Designing a nanobody against bacterial ThiS

How can one binder satisfy a surface where acidic side chains, hydrophobic patches and exposed backbone lie side by side? Burying a nonpolar group is usually favorable, but burying a charge or a backbone carbonyl costs energy unless a partner replaces the water it loses. This site on the thiamine biosynthesis protein ThiS poses that problem across helix, strand and loop. All structures and outcomes here are computed predictions of the interface, and none has been measured.

Target sequence: MNNMNTAPQDTIQVNGHPVPLTEGLSVADAVADLTGRDITAAGRAADGRPLGIAVALDHAVVPRSRWSDTLLEANQTVEIVTAVQGG

Starting nanobody: QVKLEESGGGLVQAGRSLRLSCAASEHTSRHIIMGWFRQAPGKERESVAVILVSNDNASYADSVKGRFTISRDNAKKTLYLQMNSLKPEDTAVYYCAALKLTRPELDSWGQGTQVTVSS

Here is the predicted structure of the unmutated complex.
Amino acid sequence: MNNMNTAPQDTIQVNGHPVPLTEGLSVADAVADLTGRDITAAGRAADGRPLGIAVALDHAVVPRSRWSDTLLEANQTVEIVTAVQGG
Amino acid sequence: QVKLEESGGGLVQAGRSLRLSCAASEHTSRHIIMGWFRQAPGKERESVAVILVSNDNASYADSVKGRFTISRDNAKKTLYLQMNSLKPEDTAVYYCAALKLTRPELDSWGQGTQVTVSS
């Protein structure tokens, strides 16, 4: 298991894990990554089935309608919770 | 799980250039970031350059900005690192990685390629 330590690049914390910051990364991108599903501009799964996802940036809830136009910034904390994350 | 294989490392004089390649065994459409990382002897591994898979937007460590360029060729499933104006401090093992955001246990890492820059 490789440990990714803090590098000279800025990072964001995603569900407790640091990730290198990349411009243009949105909340919708993070949800797509977690769920493995394509996410529409309206914050819905492209397959039409419910997501059951809640997202907070720095302790503030991001409504689903804002996922695609909310960009992640350096030093933020992102928490993503799913109804199916029993796994 | 995608397998990553680095190539292109070697011994090179300071001031010269080198291009690293990273071949992926399959498309990385489920990974959101690809990147190059490096580890010098006795130091922690550090990020060098990363690229968003969805739009190829790139980000660089301050120490390499203006000298290194990350790019990829999706048709060939290959990630590149063009390293110009190399310095002895760039000496390291360079690793290719395909990263998830929320599930780091699903990250894929190559075995690394040695780059040695002589003065």

Numbering runs sequentially along each chain, without an antibody numbering scheme. Residues belong to the nanobody unless identified as the target's. Each variant is made from the baseline, the best design so far, and compared with it.

In the starting design, Ile32 in CDR1 rests against the target's Asp33, Asn57 in CDR2 hydrogen-bonds to the backbone of target Glu23, and Lys100 in CDR3 forms a salt bridge with target Asp33. How does a variant with I32S, N57M and K100V compare in predicted affinity? It falls far short of the baseline, and no reliable pose emerges. Losing polar partners for both target residues may be responsible, but the substitutions cannot be judged separately.

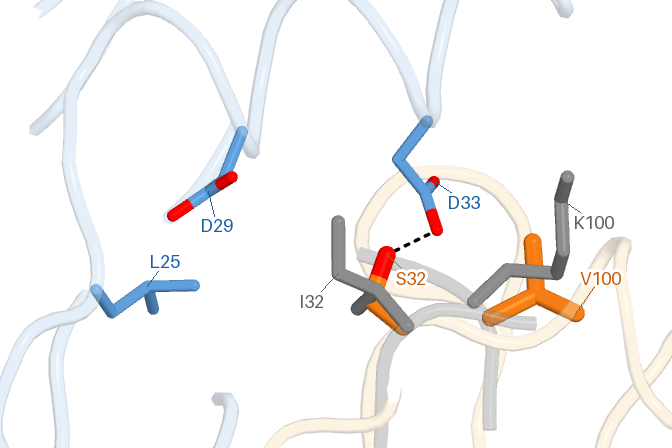
I32S and K100V near target Leu25, Asp29 and Asp33, with old side chains gray, new ones orange and target residues blue. Only one of the repeated predictions is pictured each time, with dashes for its possible hydrogen bonds; the text follows the consensus of the predictions, so the two can differ.

Ile33 in CDR1 and Leu99 in CDR3 lightly brush the target around Pro20, while Ser59 in CDR2 hydrogen-bonds to the backbone of target Leu21. Do I33T, S59A and L99M together improve affinity? No, predicted affinity drops, and the pose is uncertain. Alanine lacks serine's hydroxyl, a plausible cost, although the other substitutions may contribute.

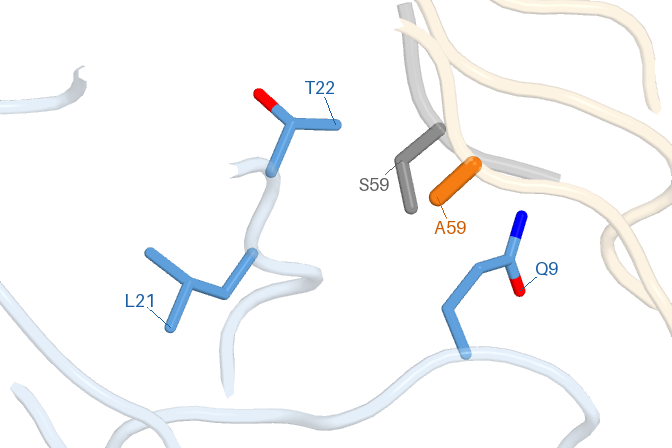
S59A with target Gln9, Leu21 and Thr22.

Ser54 in CDR2 makes no lasting contact with the target. Will the S54R variant bind worse? No, it is predicted to bind better, and it becomes the baseline. Arg54 forms a salt bridge with target Asp29 and a hydrogen bond to the backbone of target Gly24. The long, positive side chain probably helps by reaching partners too distant for serine.

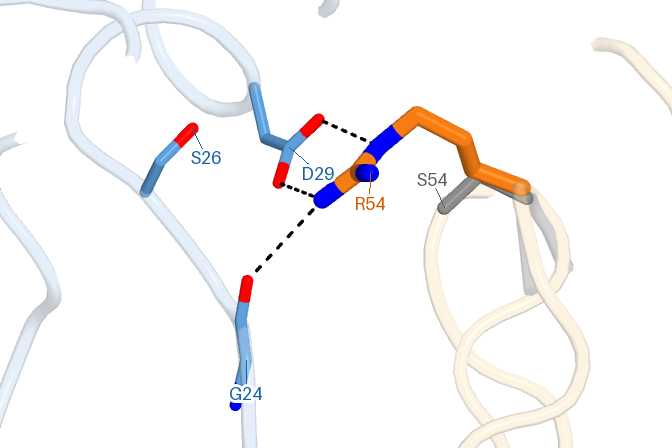
S54R with target Gly24, Ser26 and Asp29.

In this baseline, Ser59 hydrogen-bonds to the backbone of target Glu23. How does S59P compare? Its predicted affinity falls short. Pro59 lies against target Thr22 and Glu23, but the pose shifts, and Ile32 and Leu52 lose contact with target Asp33 and Gly24, respectively. Proline cannot donate a hydrogen bond and constrains the backbone, either of which could explain the decline.

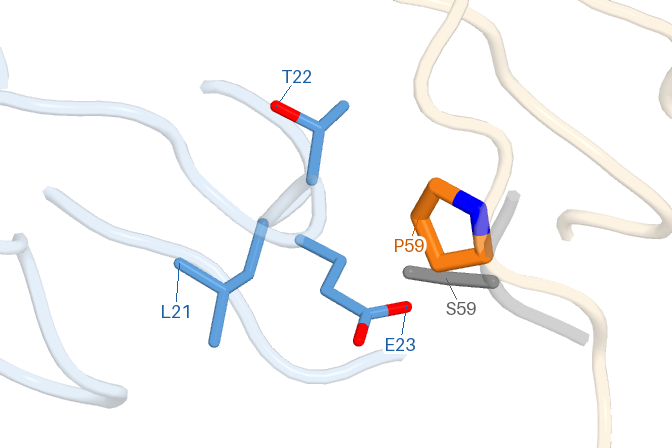
S59P with target Leu21, Thr22 and Glu23.

Lys100 lies against target Asp33 and pairs with its charge. Does K100R improve affinity? Yes, predicted affinity improves, and the substitution is carried forward. Arg100 keeps the salt bridge and also hydrogen-bonds to the backbone of that aspartate. Its broad guanidinium group may simply cover this part of the helix better than lysine's small tip.

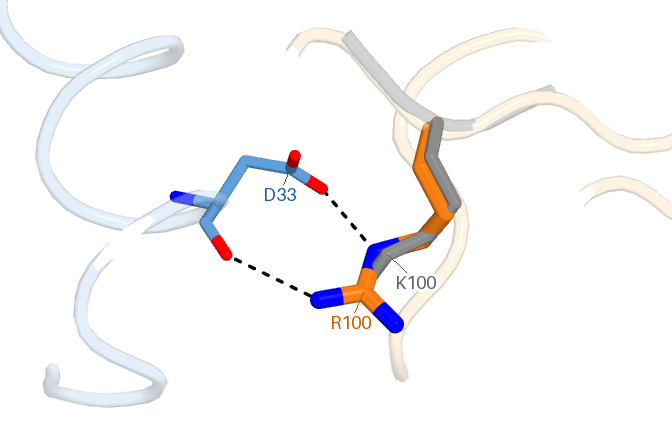
K100R with target Asp33.

Leu101 in CDR3 nestles among target Leu25, Asp29, Ala30 and Asp33. Will L101D bind worse? Yes, the prediction is far worse, with no dependable pose. The likely reason is that the substitution removes a hydrophobic anchor and puts a negative charge beside the target's own aspartates.

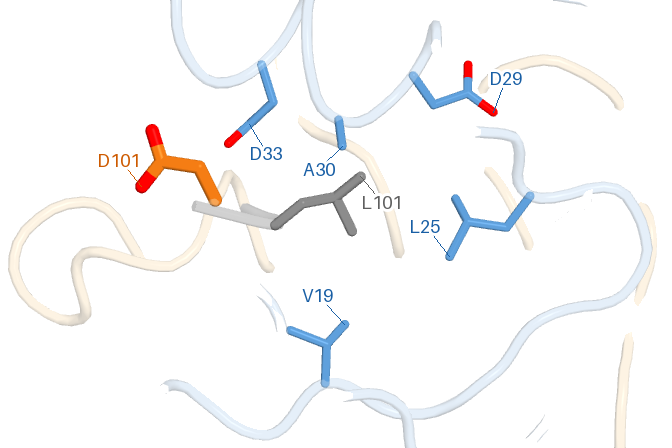
L101D laid onto the earlier design's pose, with target Val19, Leu25, Asp29, Ala30 and Asp33.

Arg103 in CDR3 only grazes target Asp33. Where does R103G stand against the baseline? It falls short in predicted affinity. Gly103 lightly touches target His17, and the neighboring Leu101 trades contact with target Asp29 for Val19. These small changes do not explain the result, though glycine may loosen the loop, and a positive charge near an acidic surface is lost.

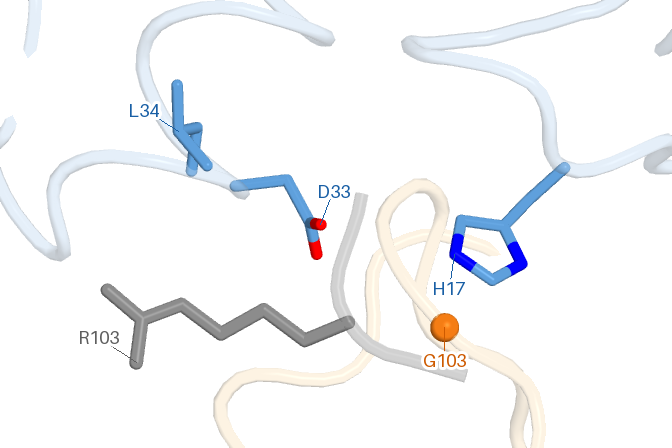
R103G with target His17, Asp33 and Leu34.

Ile33 skims the target from Val19 to Leu25, Leu52 in CDR2 covers target Gly24 and Leu25, and Ser59 bonds to the backbone of target Glu23. Is affinity improved by I33V, L52I and S59Q? No, it is predicted to drop. Val33 brushes only target Pro20, Ile52 meets target Thr22 and Leu25, and Gln59 rests on target Thr22 without serine's hydrogen bond. That missing bond is a candidate cause, though the reshaped hydrophobic side chains could also matter.

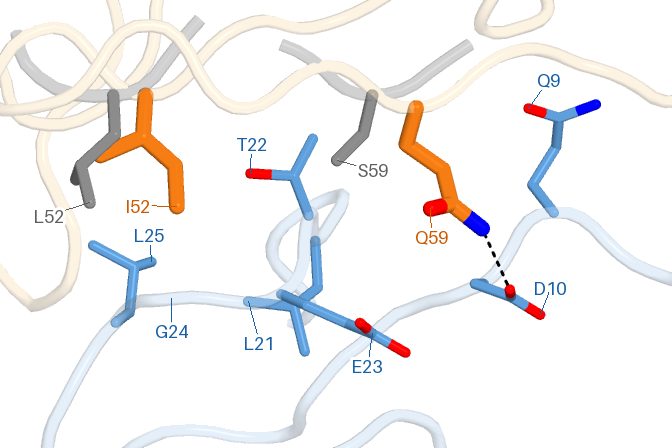
L52I and S59Q beside the target stretch from Leu21 to Leu25.

Ile32 presses against target Asp33, while Asp107 in CDR3 has no steady partner on the target. Will a variant with I32T and D107N bind worse? No, the model has it binding better, and both substitutions enter the baseline. Thr32 hydrogen-bonds to target Asp33, offering the carboxylate a hydroxyl in place of hydrocarbon. Asn107 still makes no steady contact, but removing a negative charge may help near an acidic target. Neither substitution can claim the gain alone.

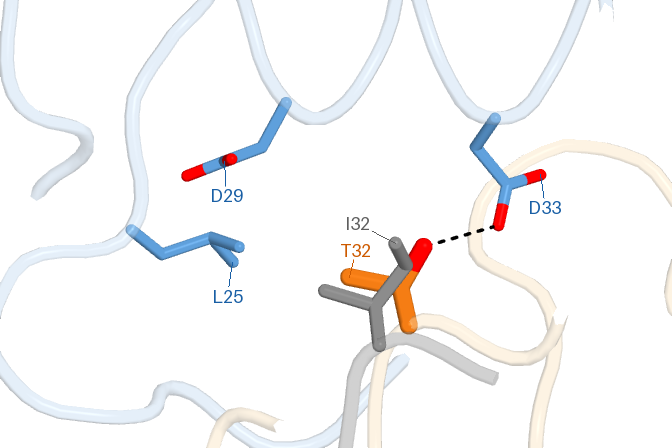
I32T with target Leu25, Asp29 and Asp33.

Arg54 engages target Gly24 and Asp29, Asn57 bonds to the backbone of target Glu23, and Pro104 in CDR3 leans on target His17. How does the combination of R54N, N57D and P104A compare? Predicted affinity falls far below the baseline's, and the pose cannot be trusted. Giving up the salt bridge, placing an acid beside target Glu23 and relaxing the loop are all plausible costs.

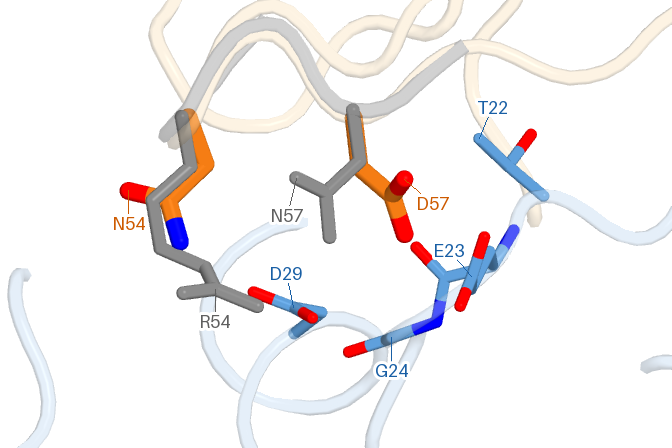
R54N and N57D laid onto the earlier design's pose, with target Thr22, Glu23, Gly24 and Asp29.

His31 in CDR1 has no persistent contact with the target. Does H31Y improve affinity? No, predicted affinity is steady, and the baseline stays. Tyr31 likewise finds no partner, so the position probably contributes little to the interface.

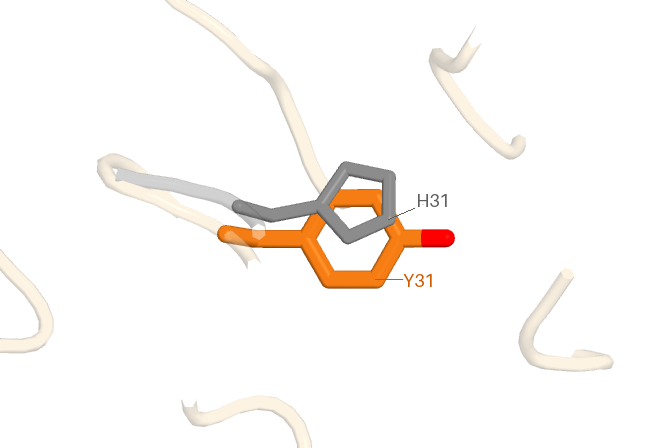
H31Y, with no target residue close enough to be drawn.

Ala58 in CDR2 just reaches target Glu23, and Thr102 in CDR3 hydrogen-bonds to target Asp33 and the backbone of target Leu34. Will A58F with T102F bind worse? Yes, far worse by prediction. Phe58 makes only glancing contact. Phe102 spreads across target Val14, Asn15, Ala30, Asp33, Leu34 and Ile80, but keeps only the hydrogen bond from its own backbone, while Val50 loses its contact with target Pro20. The wider coverage may not repay the lost hydroxyl, though Phe58 could share the blame.

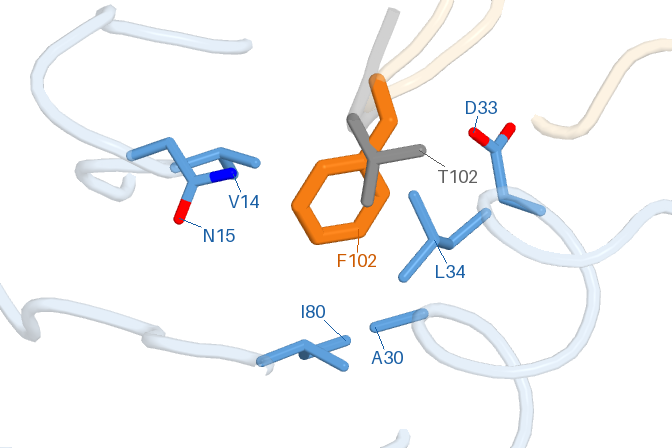
T102F with target Val14, Asn15, Ala30, Asp33, Leu34 and Ile80.

Thr32 and Thr102 both hydrogen-bond to target Asp33, and Leu101 sits against target Val19, Leu25 and the helix. How does a variant with T32I, L101I and T102S measure up? It closely matches the baseline in predicted affinity and is not adopted. Ile32 touches target Asp33 without a hydrogen bond, Ile101 keeps leucine's contacts, and Ser102 bonds to the backbone of target Ala30. Preserving a hydrophobic residue at 101 and a small hydroxyl-bearing one at 102 appears sufficient, although gains and losses could be cancelling.

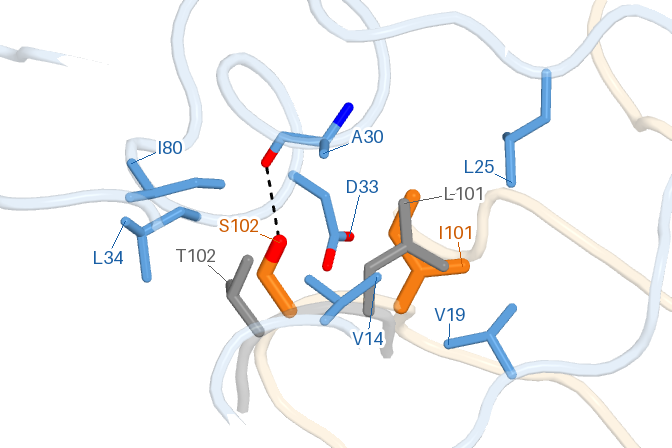
L101I and T102S with target Val14, Val19, Leu25, Ala30, Asp33, Leu34 and Ile80.

Ile51 in CDR2 grazes target Thr22, Asn57 bonds to the backbone of target Glu23, and Arg100 forms a salt bridge with target Asp33. Do I51L, N57R and R100Y improve affinity? Yes, predicted affinity rises, and all three join the baseline. Leu51 has no steady contact, Arg57 lies along target Glu23 and Gly24 and pairs with the glutamate, and Tyr100 rests on target Asp33. A positive charge at 100 therefore seems dispensable in this setting, but the source of the gain is unresolved.

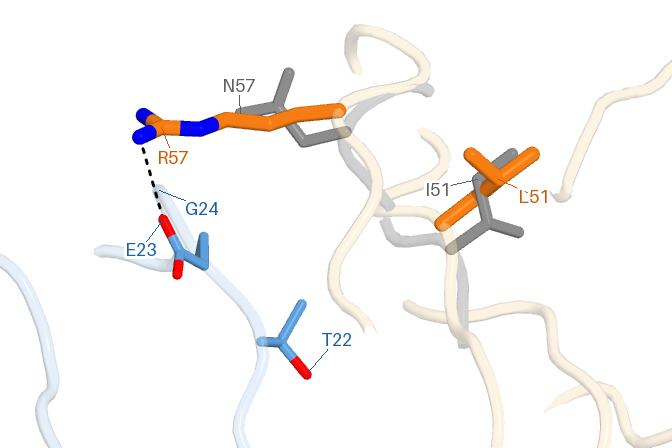
N57R and I51L with target Thr22, Glu23 and Gly24.

Ser59 bonds to the backbone of target Glu23, Leu99 contacts target Pro20, and Pro104 contacts target His17. Will S59R, L99D and P104V together bind worse? Yes, predicted binding is far worse. The pose shifts, with Arg59 bonding to the backbone of target Gly24 and Val104 still touching target His17. Asp99 ends up close to target Asp33, and repulsion between them is one likely cost, alongside the extra bulk at 59.

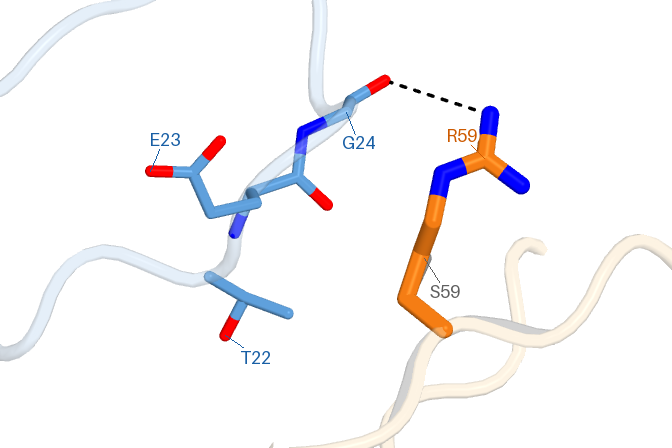
S59R with target Thr22, Glu23 and Gly24, showing the old binder laid onto the new pose.

Arg57 lies against target Glu23 and Gly24 and forms a salt bridge with the glutamate. How does R57Q compare? It is predicted to match the baseline closely, so arginine stays. Gln57 still touches target Glu23 without the salt bridge. This suggests that the charge pair contributes little and is unlikely by itself to explain the gain that accompanied N57R.

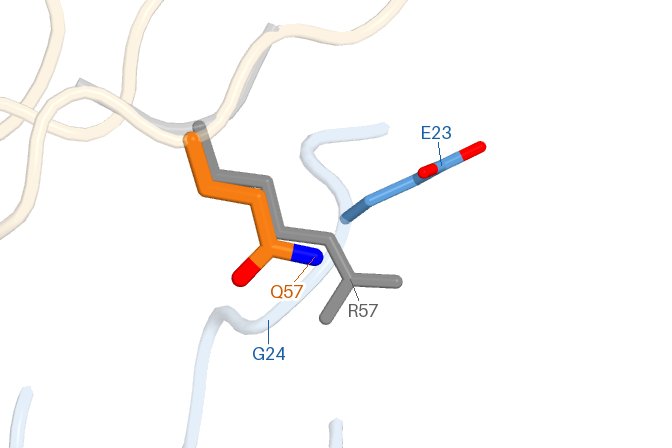
R57Q with target Glu23 and Gly24.

Leu99 sits against target Pro20. Does L99Y improve affinity? No, predicted affinity drops sharply. Tyr99 still meets that proline, but Val50 loses contact with it, Ile33 leaves target Thr22, and the backbone hydrogen bond from framework Ser47 to target Gln9 disappears. The larger ring probably pushes neighboring parts of the interface apart.

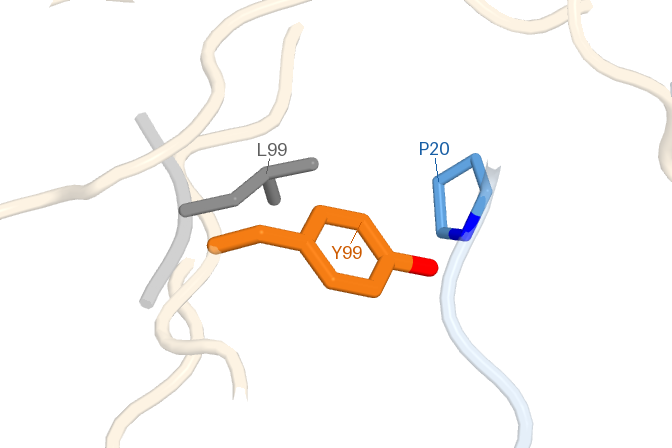
L99Y with target Pro20.

The best design overall carries I32T, I51L, S54R, N57R, K100Y and D107N relative to the start. It is predicted to bind far better than the starting nanobody, with a confidently modelled interface.

Final nanobody: QVKLEESGGGLVQAGRSLRLSCAASEHTSRHTIMGWFRQAPGKERESVAVLLVRNDRASYADSVKGRFTISRDNAKKTLYLQMNSLKPEDTAVYYCAALYLTRPELNSWGQGTQVTVSS

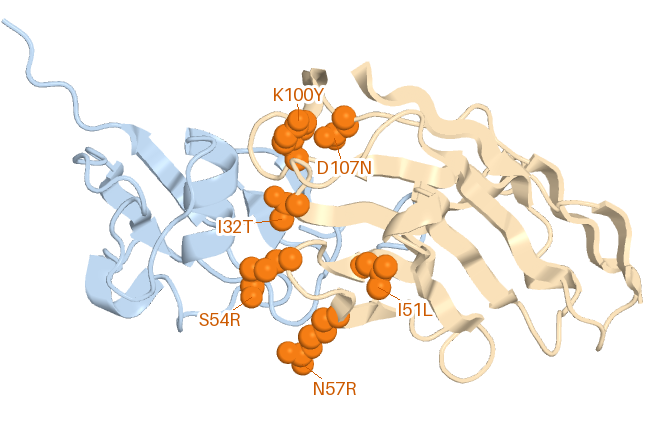
The whole final complex, with the target pale blue, the binder pale orange and side chains that differ from the start as orange spheres.

What does this target want from a binder? At its helix, the predictions favor a hydrophobic leucine or isoleucine at 101, against target Val19, Leu25 and Ala30, and a small threonine or serine at 102, beside target Asp33 and Leu34. They favor a large side chain such as arginine or tyrosine at 100 and retaining Arg103. Threonine at 32 suits target Asp33, though its own contribution is unproven.

Along the target's loop, the predictions favor arginine at 54 to reach target Gly24 and Asp29, arginine or glutamine at 57, and serine at 59, where every replacement belongs to a variant that fares worse. Phe37, Val50 and Leu99 surround target Pro20, with leucine preferred over tyrosine at 99, while Leu52 covers target Leu25 and Pro104 meets target His17.

The predictions disfavor an acid at 101 and, less certainly because other substitutions come with them, acids at 57 and 99 and an aromatic ring at 102. A close fit with suitable polar partners appears to matter more than touching as much of the target as possible.